# Reading a minibinder's interface with a DUF4783 protein

Target, a DUF4783 domain-containing protein from a Cyclobacteriaceae bacterium: MRTNKWIAVVVLAFIYGGAMAQTEIFAPIKDAIKANNAKEAIKHFNQSVDINIEGDVNNYSKAQAEFVLADFFKKHPASDFSIIHAGASENALMFYAICKYTSGGSSYSVLMRVKESAKKYYVHEISFIKE

Starting minibinder, 94 residues: SEEERERERIIRDQLIERIIDILLNLIEEKREKRKRRRRRRPEDPDDEDDDDDYLRDNKEYARDLKLLVRIIKAMKKNGPDSPPVMRLIAELLQ

Modelled complex:
Amino acid sequence: MRTNKWIAVVVLAFIYGGAMAQTEIFAPIKDAIKANNAKEAIKHFNQSVDINIEGDVNNYSKAQAEFVLADFFKKHPASDFSIIHAGASENALMFYAICKYTSGGSSYSVLMRVKESAKKYYVHEISFIKE
Amino acid sequence: SEEERERERIIRDQLIERIIDILLNLIEEKREKRKRRRRRRPEDPDDEDDDDDYLRDNKEYARDLKLLVRIIKAMKKNGPDSPPVMRLIAELLQ
Repeated sequence: MRTNKWIAVVVLAFIYGGAMAQTEIFAPIKDAIKANNAKEAIKHFNQSVDINIEGDVNNYSKAQAEFVLADFFKKHPASDFSIIHAGASENALMFYAICKYTSGGSSYSVLMRVKESAKKYYVHEISFIKE
Repeated sequence: SEEERERERIIRDQLIERIIDILLNLIEEKREKRKRRRRRRPEDPDDEDDDDDYLRDNKEYARDLKLLVRIIKAMKKNGPDSPPVMRLIAELLQ
């Protein structure tokens, strides 16, 4: 039976178009966090950002967020950081990613929420949830 | 067939992604309901009580996110319609 290349192209385009587009929004901050580079990571942050460390939720300036992230990375150096799922809100005003952060024998689930502003994407919330 | 197995994986993964989107929207609705409940309470002259309510609500939000993570893992391991997933979703809905 001959496989219909058109159907395969449409299915791949649907999967890659959706997942790749939303994953690309998060790729730069994923790379920065994987490298434990707080200075690089906060380049993608909104001027005001909620950071949740293991249930302790606080609103920080971008400058404060650098120190909070640097402290977390120092205490929990990344072995790996990868995107598990990325999506958009119903009205596409916000995008989110659920990621896995591993540090030695410990794992965290990381939720990030970003908004588009002036053709750029800014993180408004990042949560580290101990697994 | 290999093509049939791949098609089933794609459909299952798409279902899991839609369930994640639904549950995240539910968690946000719960968070907003808690915010509205805080605003409707008579303000206590002691600002410390308002801070305690805020901290409690943040802990409940963090609990909901932890449940979501467990649900995602259970869906990938056991399937999105499995009993372990159903139990965890029921816990989130409480």

The binder lays two helices across a site made mostly of β-strands. Helix 1 reaches the target's His85, Tyr96, Leu111 and Glu125, while helix 2 runs past its Val57, Ile98, Ser109, Leu111, Glu125, Ile129 and Glu131.

Every structure and outcome here is computed, and none is measured. All mutations are in the binder, and each variant is built on and compared with the incumbent, the best design so far.

## 1. Arg31→Asp

Does Arg31→Asp improve predicted recognition of the target?

Prediction: No, recognition is far worse. Arg31, on helix 1, forms a salt bridge with target Glu125. Aspartate holds no steady contact, and the binder shifts its pose. A short, negative side chain probably cannot serve this acidic patch as a long, positive one does.

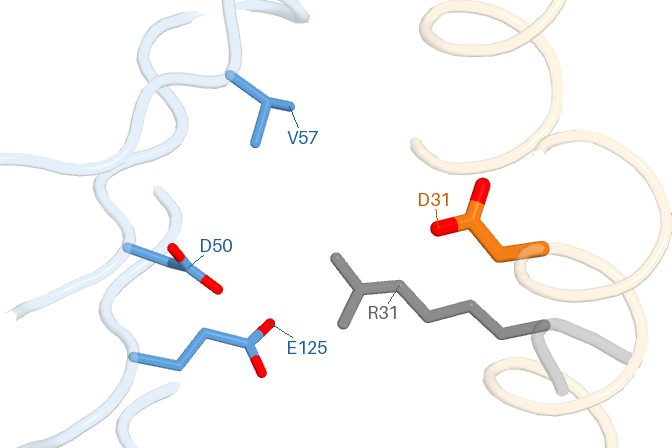
Arg31→Asp near target Asp50, Val57 and Glu125, with the old side chain gray, the new one orange and target residues blue. The close-ups each come from a single predicted structure, whose polar contacts are dashed; some don't hold up in repeat predictions, and the text doesn't count them.

## 2. Arg31→Leu + Tyr61→Arg

A colleague expects Arg31→Leu + Tyr61→Arg to bind more poorly than the incumbent. Do you agree?

Prediction: Your colleague's view holds, by a wide margin. Leu31 loses the bridge to target Glu125. On helix 2, Tyr61 packs against and hydrogen-bonds to that glutamate; Arg61 instead makes a salt bridge to it and a hydrogen bond to target Ser127. The pose shifts. Relocating the bridge seems insufficient, though we cannot divide the blame.

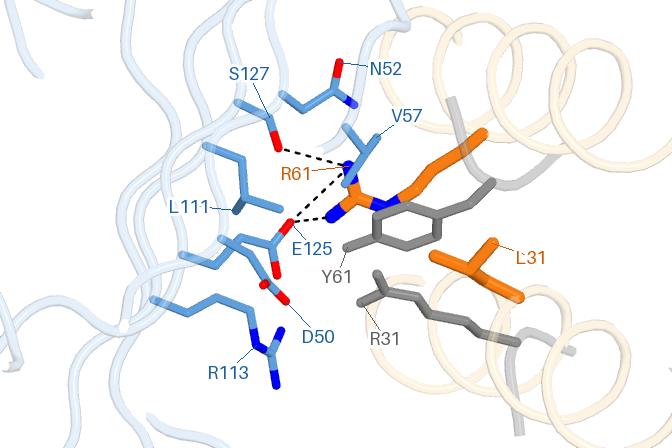
Arg31→Leu + Tyr61→Arg, with target Asp50, Arg113, Glu125 and Ser127 among the residues shown.

## 3. Glu17→Ile + Asn58→Gly

True or false: Glu17→Ile + Asn58→Gly is predicted to bind less tightly than the incumbent.

Prediction: True, it binds less tightly. On helix 1, Ile17 rests against target His85 as the glutamate does. On helix 2, Gly58 gives up asparagine's packing on target Val57 and only grazes target Gly55. Lost packing and glycine's flexibility are plausible costs, but neither mutation is tested alone.

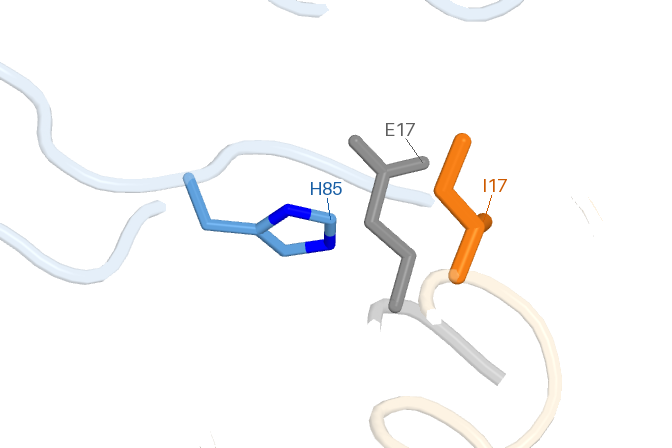
Glu17→Ile beside target His85.

## 4. Leu65→Tyr

Does Leu65→Tyr give better modelled recognition?

Prediction: No, it is much poorer. Leu65, on helix 2, sits against target Leu111 and Ile129. Tyrosine keeps these partners, but the pose moves, and binder Asp21 now meets target Ser89. The larger ring, with its polar tip, may fit poorly on this hydrophobic patch.

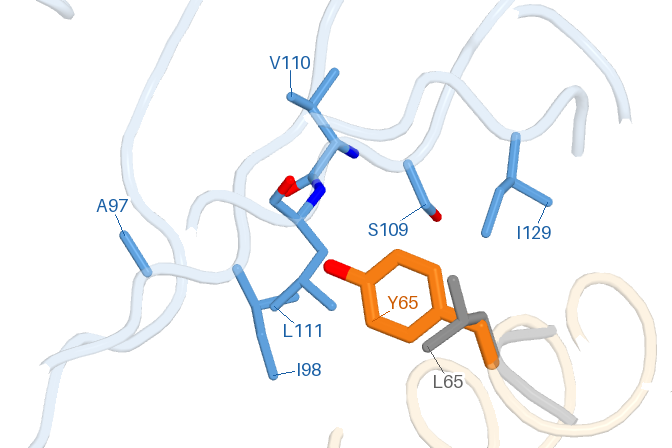
Leu65→Tyr near target Ile98, Leu111 and Ile129, with the old binder laid onto the new pose.

## 5. Glu17→Ile + Asp21→Ser

Is my colleague right to expect poorer binding from Glu17→Ile + Asp21→Ser?

Prediction: Yes, binding is poorer. Ile17 again keeps target His85. One helical turn away, Asp21 loses its hydrogen bond to target Tyr96, and serine merely brushes that ring and target Ala88, Ser89 and Glu90. A new contact between binder Gln14 and target Ile15 does not compensate. Serine may be too small, although Ile17 could also contribute.

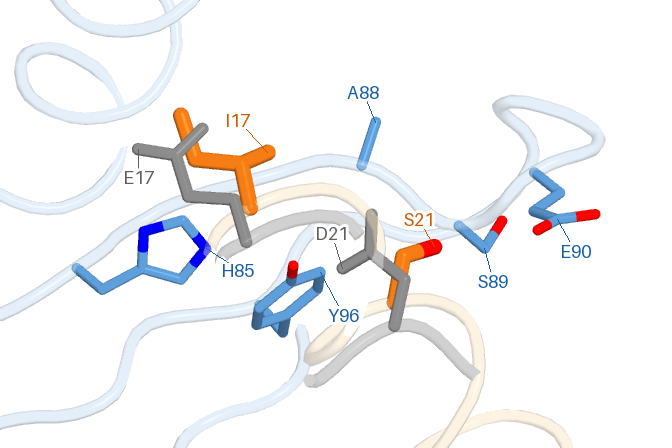
Glu17→Ile + Asp21→Ser beside target His85, Ala88, Ser89, Glu90 and Tyr96.

## 6. Val69→His

True or false: Val69→His binds less tightly in the model.

Prediction: True, binding weakens. Val69, on helix 2, lies against target Ser109. Histidine keeps that contact and reaches target Ile98, but binder Leu65 loses target Ile129. The bulkier ring probably disturbs the packing next door.

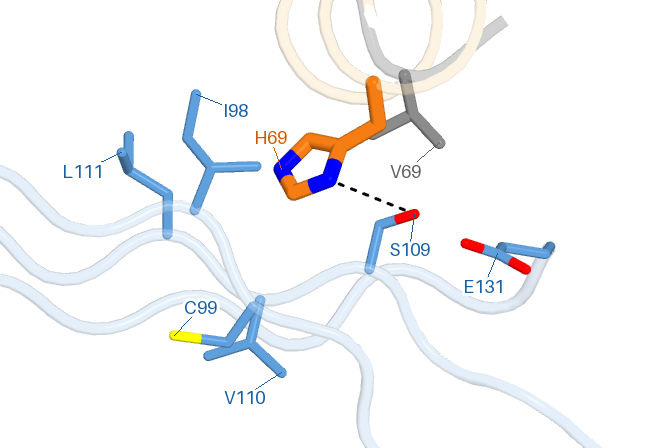
Val69→His near target Ile98, Ser109, Leu111 and Glu131.

## 7. Leu68→Ile

Would you expect Leu68→Ile to improve recognition?

Prediction: No, recognition worsens. Neither side chain at this helix 2 position touches the target steadily, and binder Tyr61 even gains a hydrogen bond to target Arg113. The contacts do not explain the decline.

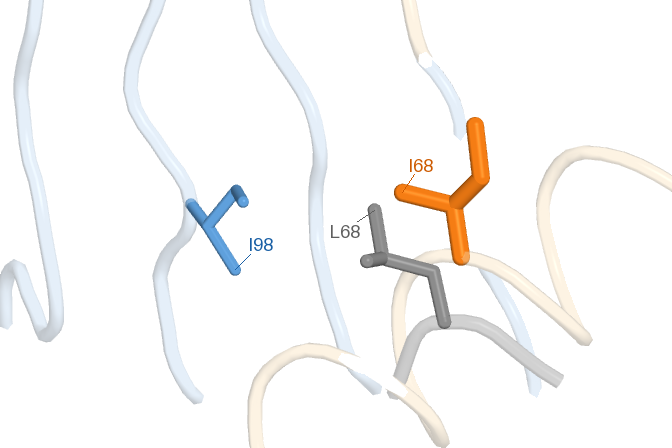
Leu68→Ile with target Ile98.

## 8. Tyr61→Thr

My colleague predicts that Tyr61→Thr binds more poorly than the incumbent. What is your opinion?

Prediction: Yes, far more poorly. Tyrosine offers target Glu125 both a ring to pack against and a hydroxyl to bond with. Threonine also has a hydroxyl, yet makes no lasting contact. This position appears to need reach as well as polarity.

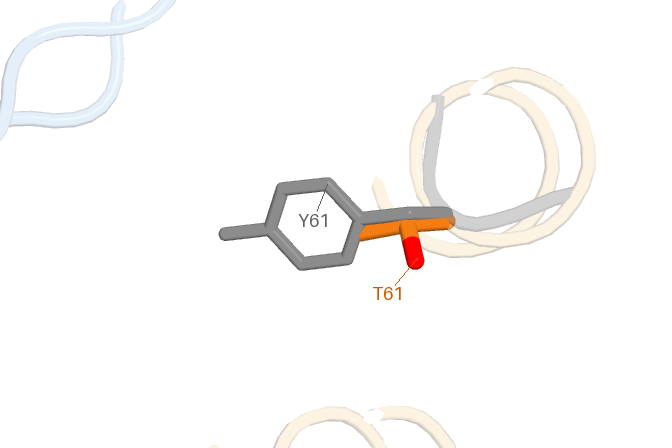
Tyr61→Thr, with the old binder laid onto the new pose and no target residue close enough to draw.

## 9. Ala62→Leu

True or false: Ala62→Leu lowers predicted affinity.

Prediction: False; affinity is roughly equal, and the incumbent stays. Ala62, on helix 2, only skims target Asn52 and Gly55, whereas leucine packs against target Glu54, Gly55 and Ile129. Meanwhile, binder Asp21 comes close to the like charge of target Glu90, which may offset the added packing.

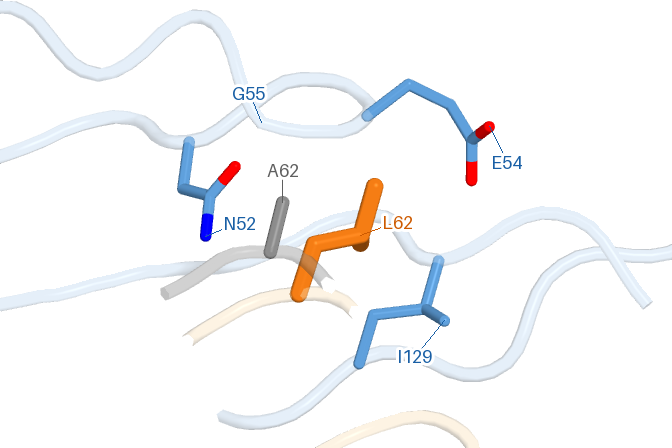
Ala62→Leu among target Asn52, Glu54, Gly55 and Ile129.

## 10. Asn58→His

Does Asn58→His confer better predicted recognition?

Prediction: No, recognition declines. Histidine packs on target Val57 just as asparagine does. Target Arg113 gains a hydrogen bond from binder Tyr61 but also finds binder Arg31 nearby. Repulsion between the arginines is a possible cause, though the local contact explains little.

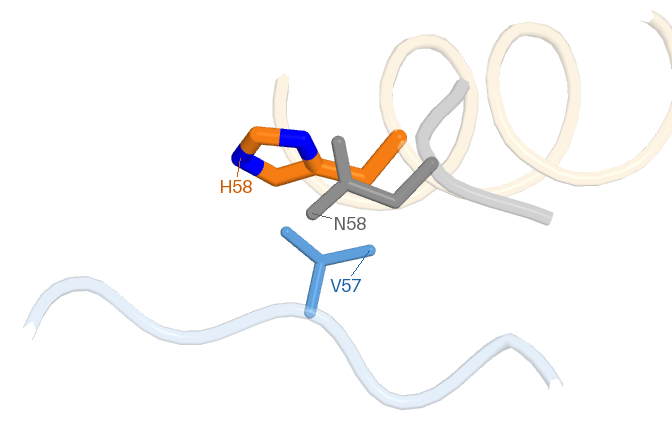
Asn58→His beside target Val57.

## 11. Glu28→Asp + Val69→Thr

Is it true, as my colleague expects, that Glu28→Asp + Val69→Thr binds more poorly?

Prediction: No, binding is comparable, so neither mutation is kept. Glu28, on helix 1, sits near the like charge of target Glu125; the shorter aspartate instead forms a salt bridge with target Arg113. Thr69, similar in shape to valine, retains target Ser109, while binder Leu24 loses target Leu111. Gains and losses may cancel.

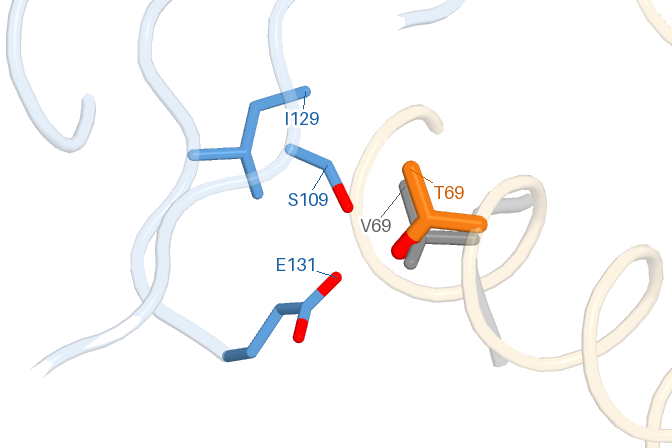
Val69→Thr near target Ser109, Ile129 and Glu131.

## 12. Arg31→Glu + Lys73→Gln

True or false: Arg31→Glu + Lys73→Gln is expected to bind less tightly.

Prediction: True, binding is weaker. Glu31 loses the salt bridge to target Glu125 and finds no stable partner. On helix 2, neutral Gln73 hardly reaches target Glu131, with which lysine forms a bridge. The pose shifts. Both losses suggest that these acidic spots prefer positive partners, but their shares are unknown.

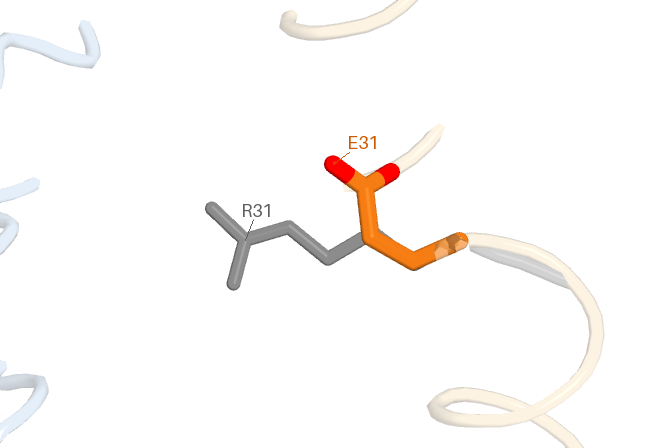
Arg31→Glu, with the old binder laid onto the new pose and no target residue near enough to show.

## 13. Ile20→Val + Glu28→Asp

Does Ile20→Val + Glu28→Asp improve modelled recognition?

Prediction: Yes, recognition improves, and this variant becomes the incumbent. On helix 1, position 20 trades target His85 for Tyr96, and Asp28 again exchanges repulsion for a bridge to target Arg113. Binder Glu17 moves from target His85 to Gly87 and the Ala88 backbone, and binder Asp21 hydrogen-bonds to target Ser89.

The gain comes even though binder Leu24 loses target Leu111 and binder Arg31 loses its bridge to target Glu125. Helix 1 seems to find a better seat. Since Asp28 brings no net gain alongside Thr69, and Val20 is never tried alone, credit belongs to the pair.

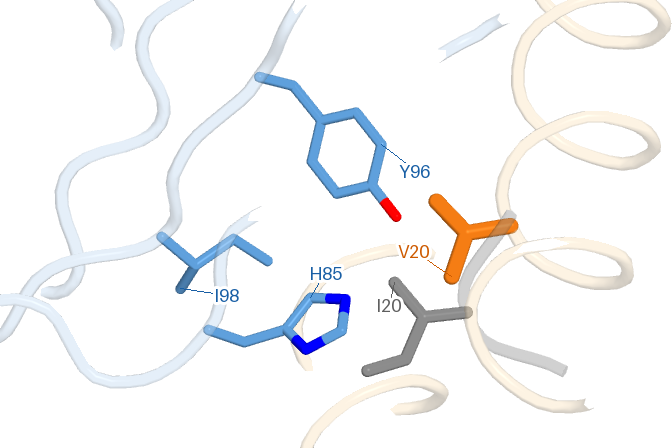
Ile20→Val near target His85, Tyr96 and Ile98.

## 14. Glu17→Val

My colleague expects Glu17→Val to bind more poorly than the new incumbent. Would you?

Prediction: No, it binds more strongly, and Val17 joins Val20 and Asp28. Valine keeps the packing on target Gly87 but gives up glutamate's hydrogen bond to the target's Ala88 backbone. A compact, nonpolar group may cover the glycine without the cost of stripping water from a charge. The earlier Ile17 variants are no direct test of this idea, since they face target His85 and carry second mutations.

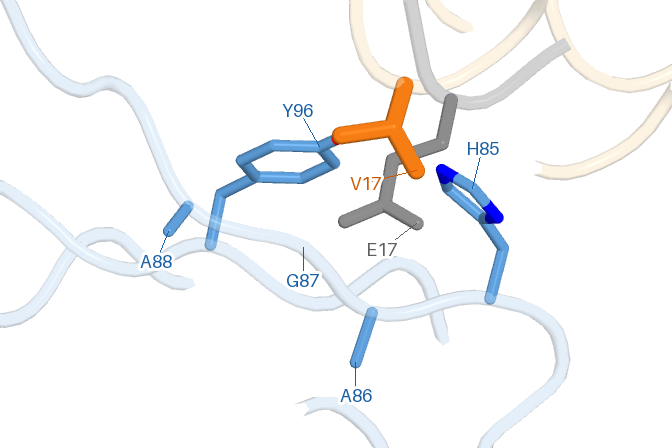
Glu17→Val beside target His85, Ala86, Gly87, Ala88 and Tyr96.

## 15. Glu3→Asp

True or false: Glu3→Asp loosens predicted binding.

Prediction: False; binding is about the same, and Glu3 stays. Near the start of helix 1, neither residue holds a steady contact with the target. With the charge also unchanged, there is little for the interface to notice.

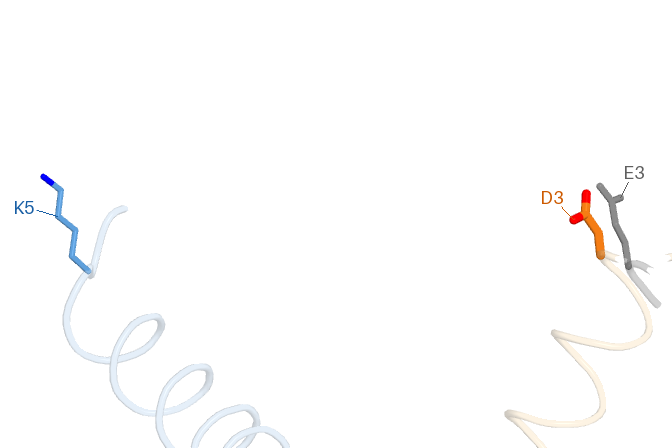
Glu3→Asp with target Lys5.

## 16. Asp21→Phe + Lys59→Gln

Is Asp21→Phe + Lys59→Gln predicted to recognize the target better?

Prediction: Yes, recognition improves, and both mutations are carried forward. In the incumbent, Asp21 hydrogen-bonds to target Ser89 and the Glu90 backbone. Phenylalanine instead spreads across target Gly87, Ala88, Ser89, Met94, Phe95 and Tyr96. On helix 2, Gln59 abandons lysine's salt bridge to target Asp56 and its hydrogen bond to the Gly55 backbone.

Packing changes elsewhere too: binder Leu24 moves from target Tyr96 to Arg113, and binder Leu65 loses target Leu111. Burying the aromatic ring is a plausible source of the gain, but no variant separates it from Gln59.

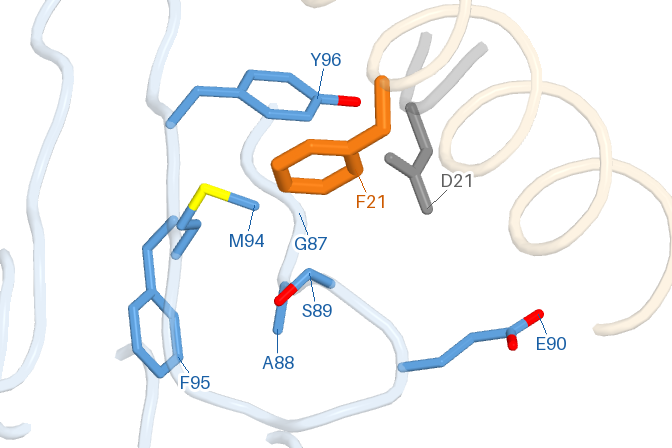
Asp21→Phe against target Gly87, Ala88, Ser89, Met94, Phe95 and Tyr96.

## 17. Glu2→Lys + Lys76→Leu

Will Glu2→Lys + Lys76→Leu bind more poorly, as my colleague predicts?

Prediction: No, binding is comparable, and the incumbent stands. Position 2, on helix 1, has no stable target contact with either charge. On helix 2, Leu76 packs against target His85 as lysine does, suggesting that this contact relies on hydrocarbon more than charge.

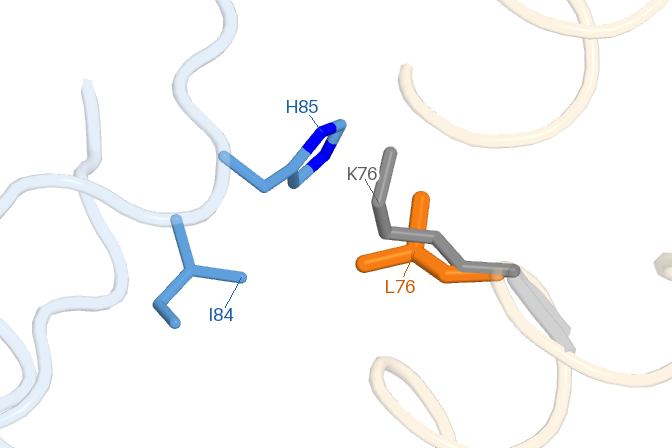
Lys76→Leu beside target Ile84 and His85.

## 18. Ala62→Gln + Ile72→Val

True or false: Ala62→Gln + Ile72→Val has lower computed affinity than the incumbent.

Prediction: False; affinity is roughly equal, and neither mutation is adopted. Gln62 keeps target Gly55, adds packing on target Glu54, and hydrogen-bonds to target Asn52 and the Phe128 backbone. Val72, also on helix 2, keeps isoleucine's partners, target His85 and Ile98. However, binder Arg31 loses the salt bridge it now has with target Asp50, and binder Asn58 and Tyr61 lose contacts with target Val57. These losses may balance the gains.

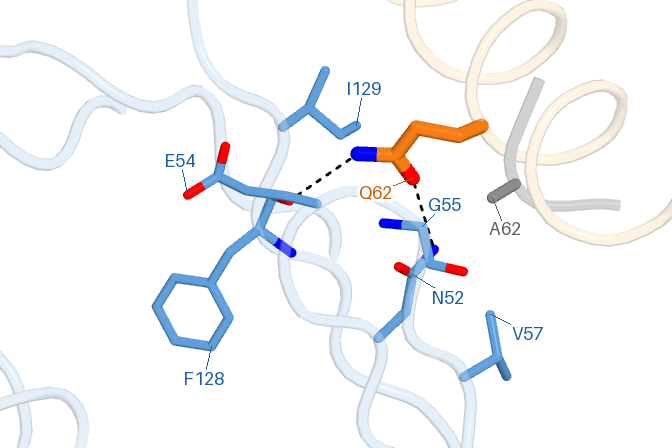
Ala62→Gln near target Asn52, Glu54, Gly55, Val57, Phe128 and Ile129.

## What this target asks of a binder

The best design is variant 16, carrying Glu17→Val + Ile20→Val + Asp21→Phe + Glu28→Asp + Lys59→Gln. It is predicted to bind far better than the start, with a confidently modelled interface.

Final sequence: SEEERERERIIRDQLIVRIVFILLNLIDEKREKRKRRRRRRPEDPDDEDDDDDYLRDNQEYARDLKLLVRIIKAMKKNGPDSPPVMRLIAELLQ

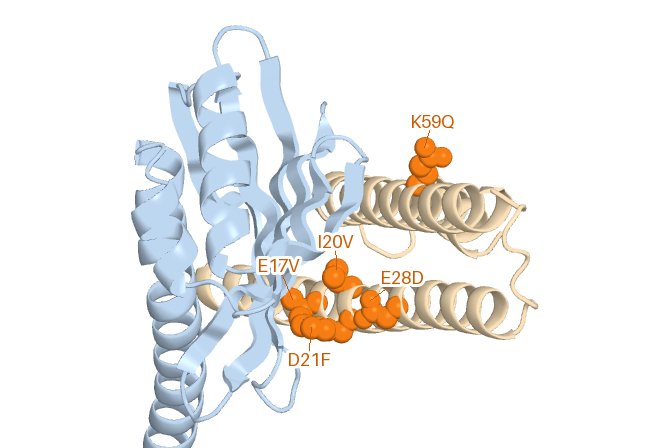
The whole final complex, with the target pale blue, the binder pale orange and side chains that differ from the start as orange spheres.

Along helix 1, the predictions favor a nonpolar face followed by matched charges. Compact Val17 and Val20 cover target Gly87 and Tyr96, while aromatic Phe21 lies over the target patch that includes Ala88, Met94 and Tyr96. Asp28 pairs with target Arg113, and Arg31 reaches the acidic region, ending at target Asp50. The evidence for positions 20, 21 and 28 comes only from paired mutations.

Along helix 2, they favor keeping the starting interface. Tyr61 supplies a long, hydrogen-bonding ring for target Arg113 and Glu125, and Asn58 meets target Val57. Modestly sized, nonpolar Val69 and Ile72 cover target Ile98, while positive Lys73 pairs with target Glu131. Binder positions 62 and 76 appear more tolerant, though larger residues at 62 bring no net gain.

The predictions argue against an acid at binder position 31, a short side chain at 61, tyrosine at 65, histidine at 58 or 69, and isoleucine at 68. They favor shape and charge that suit the whole interface, since a new contact in one place can come with a loss in another.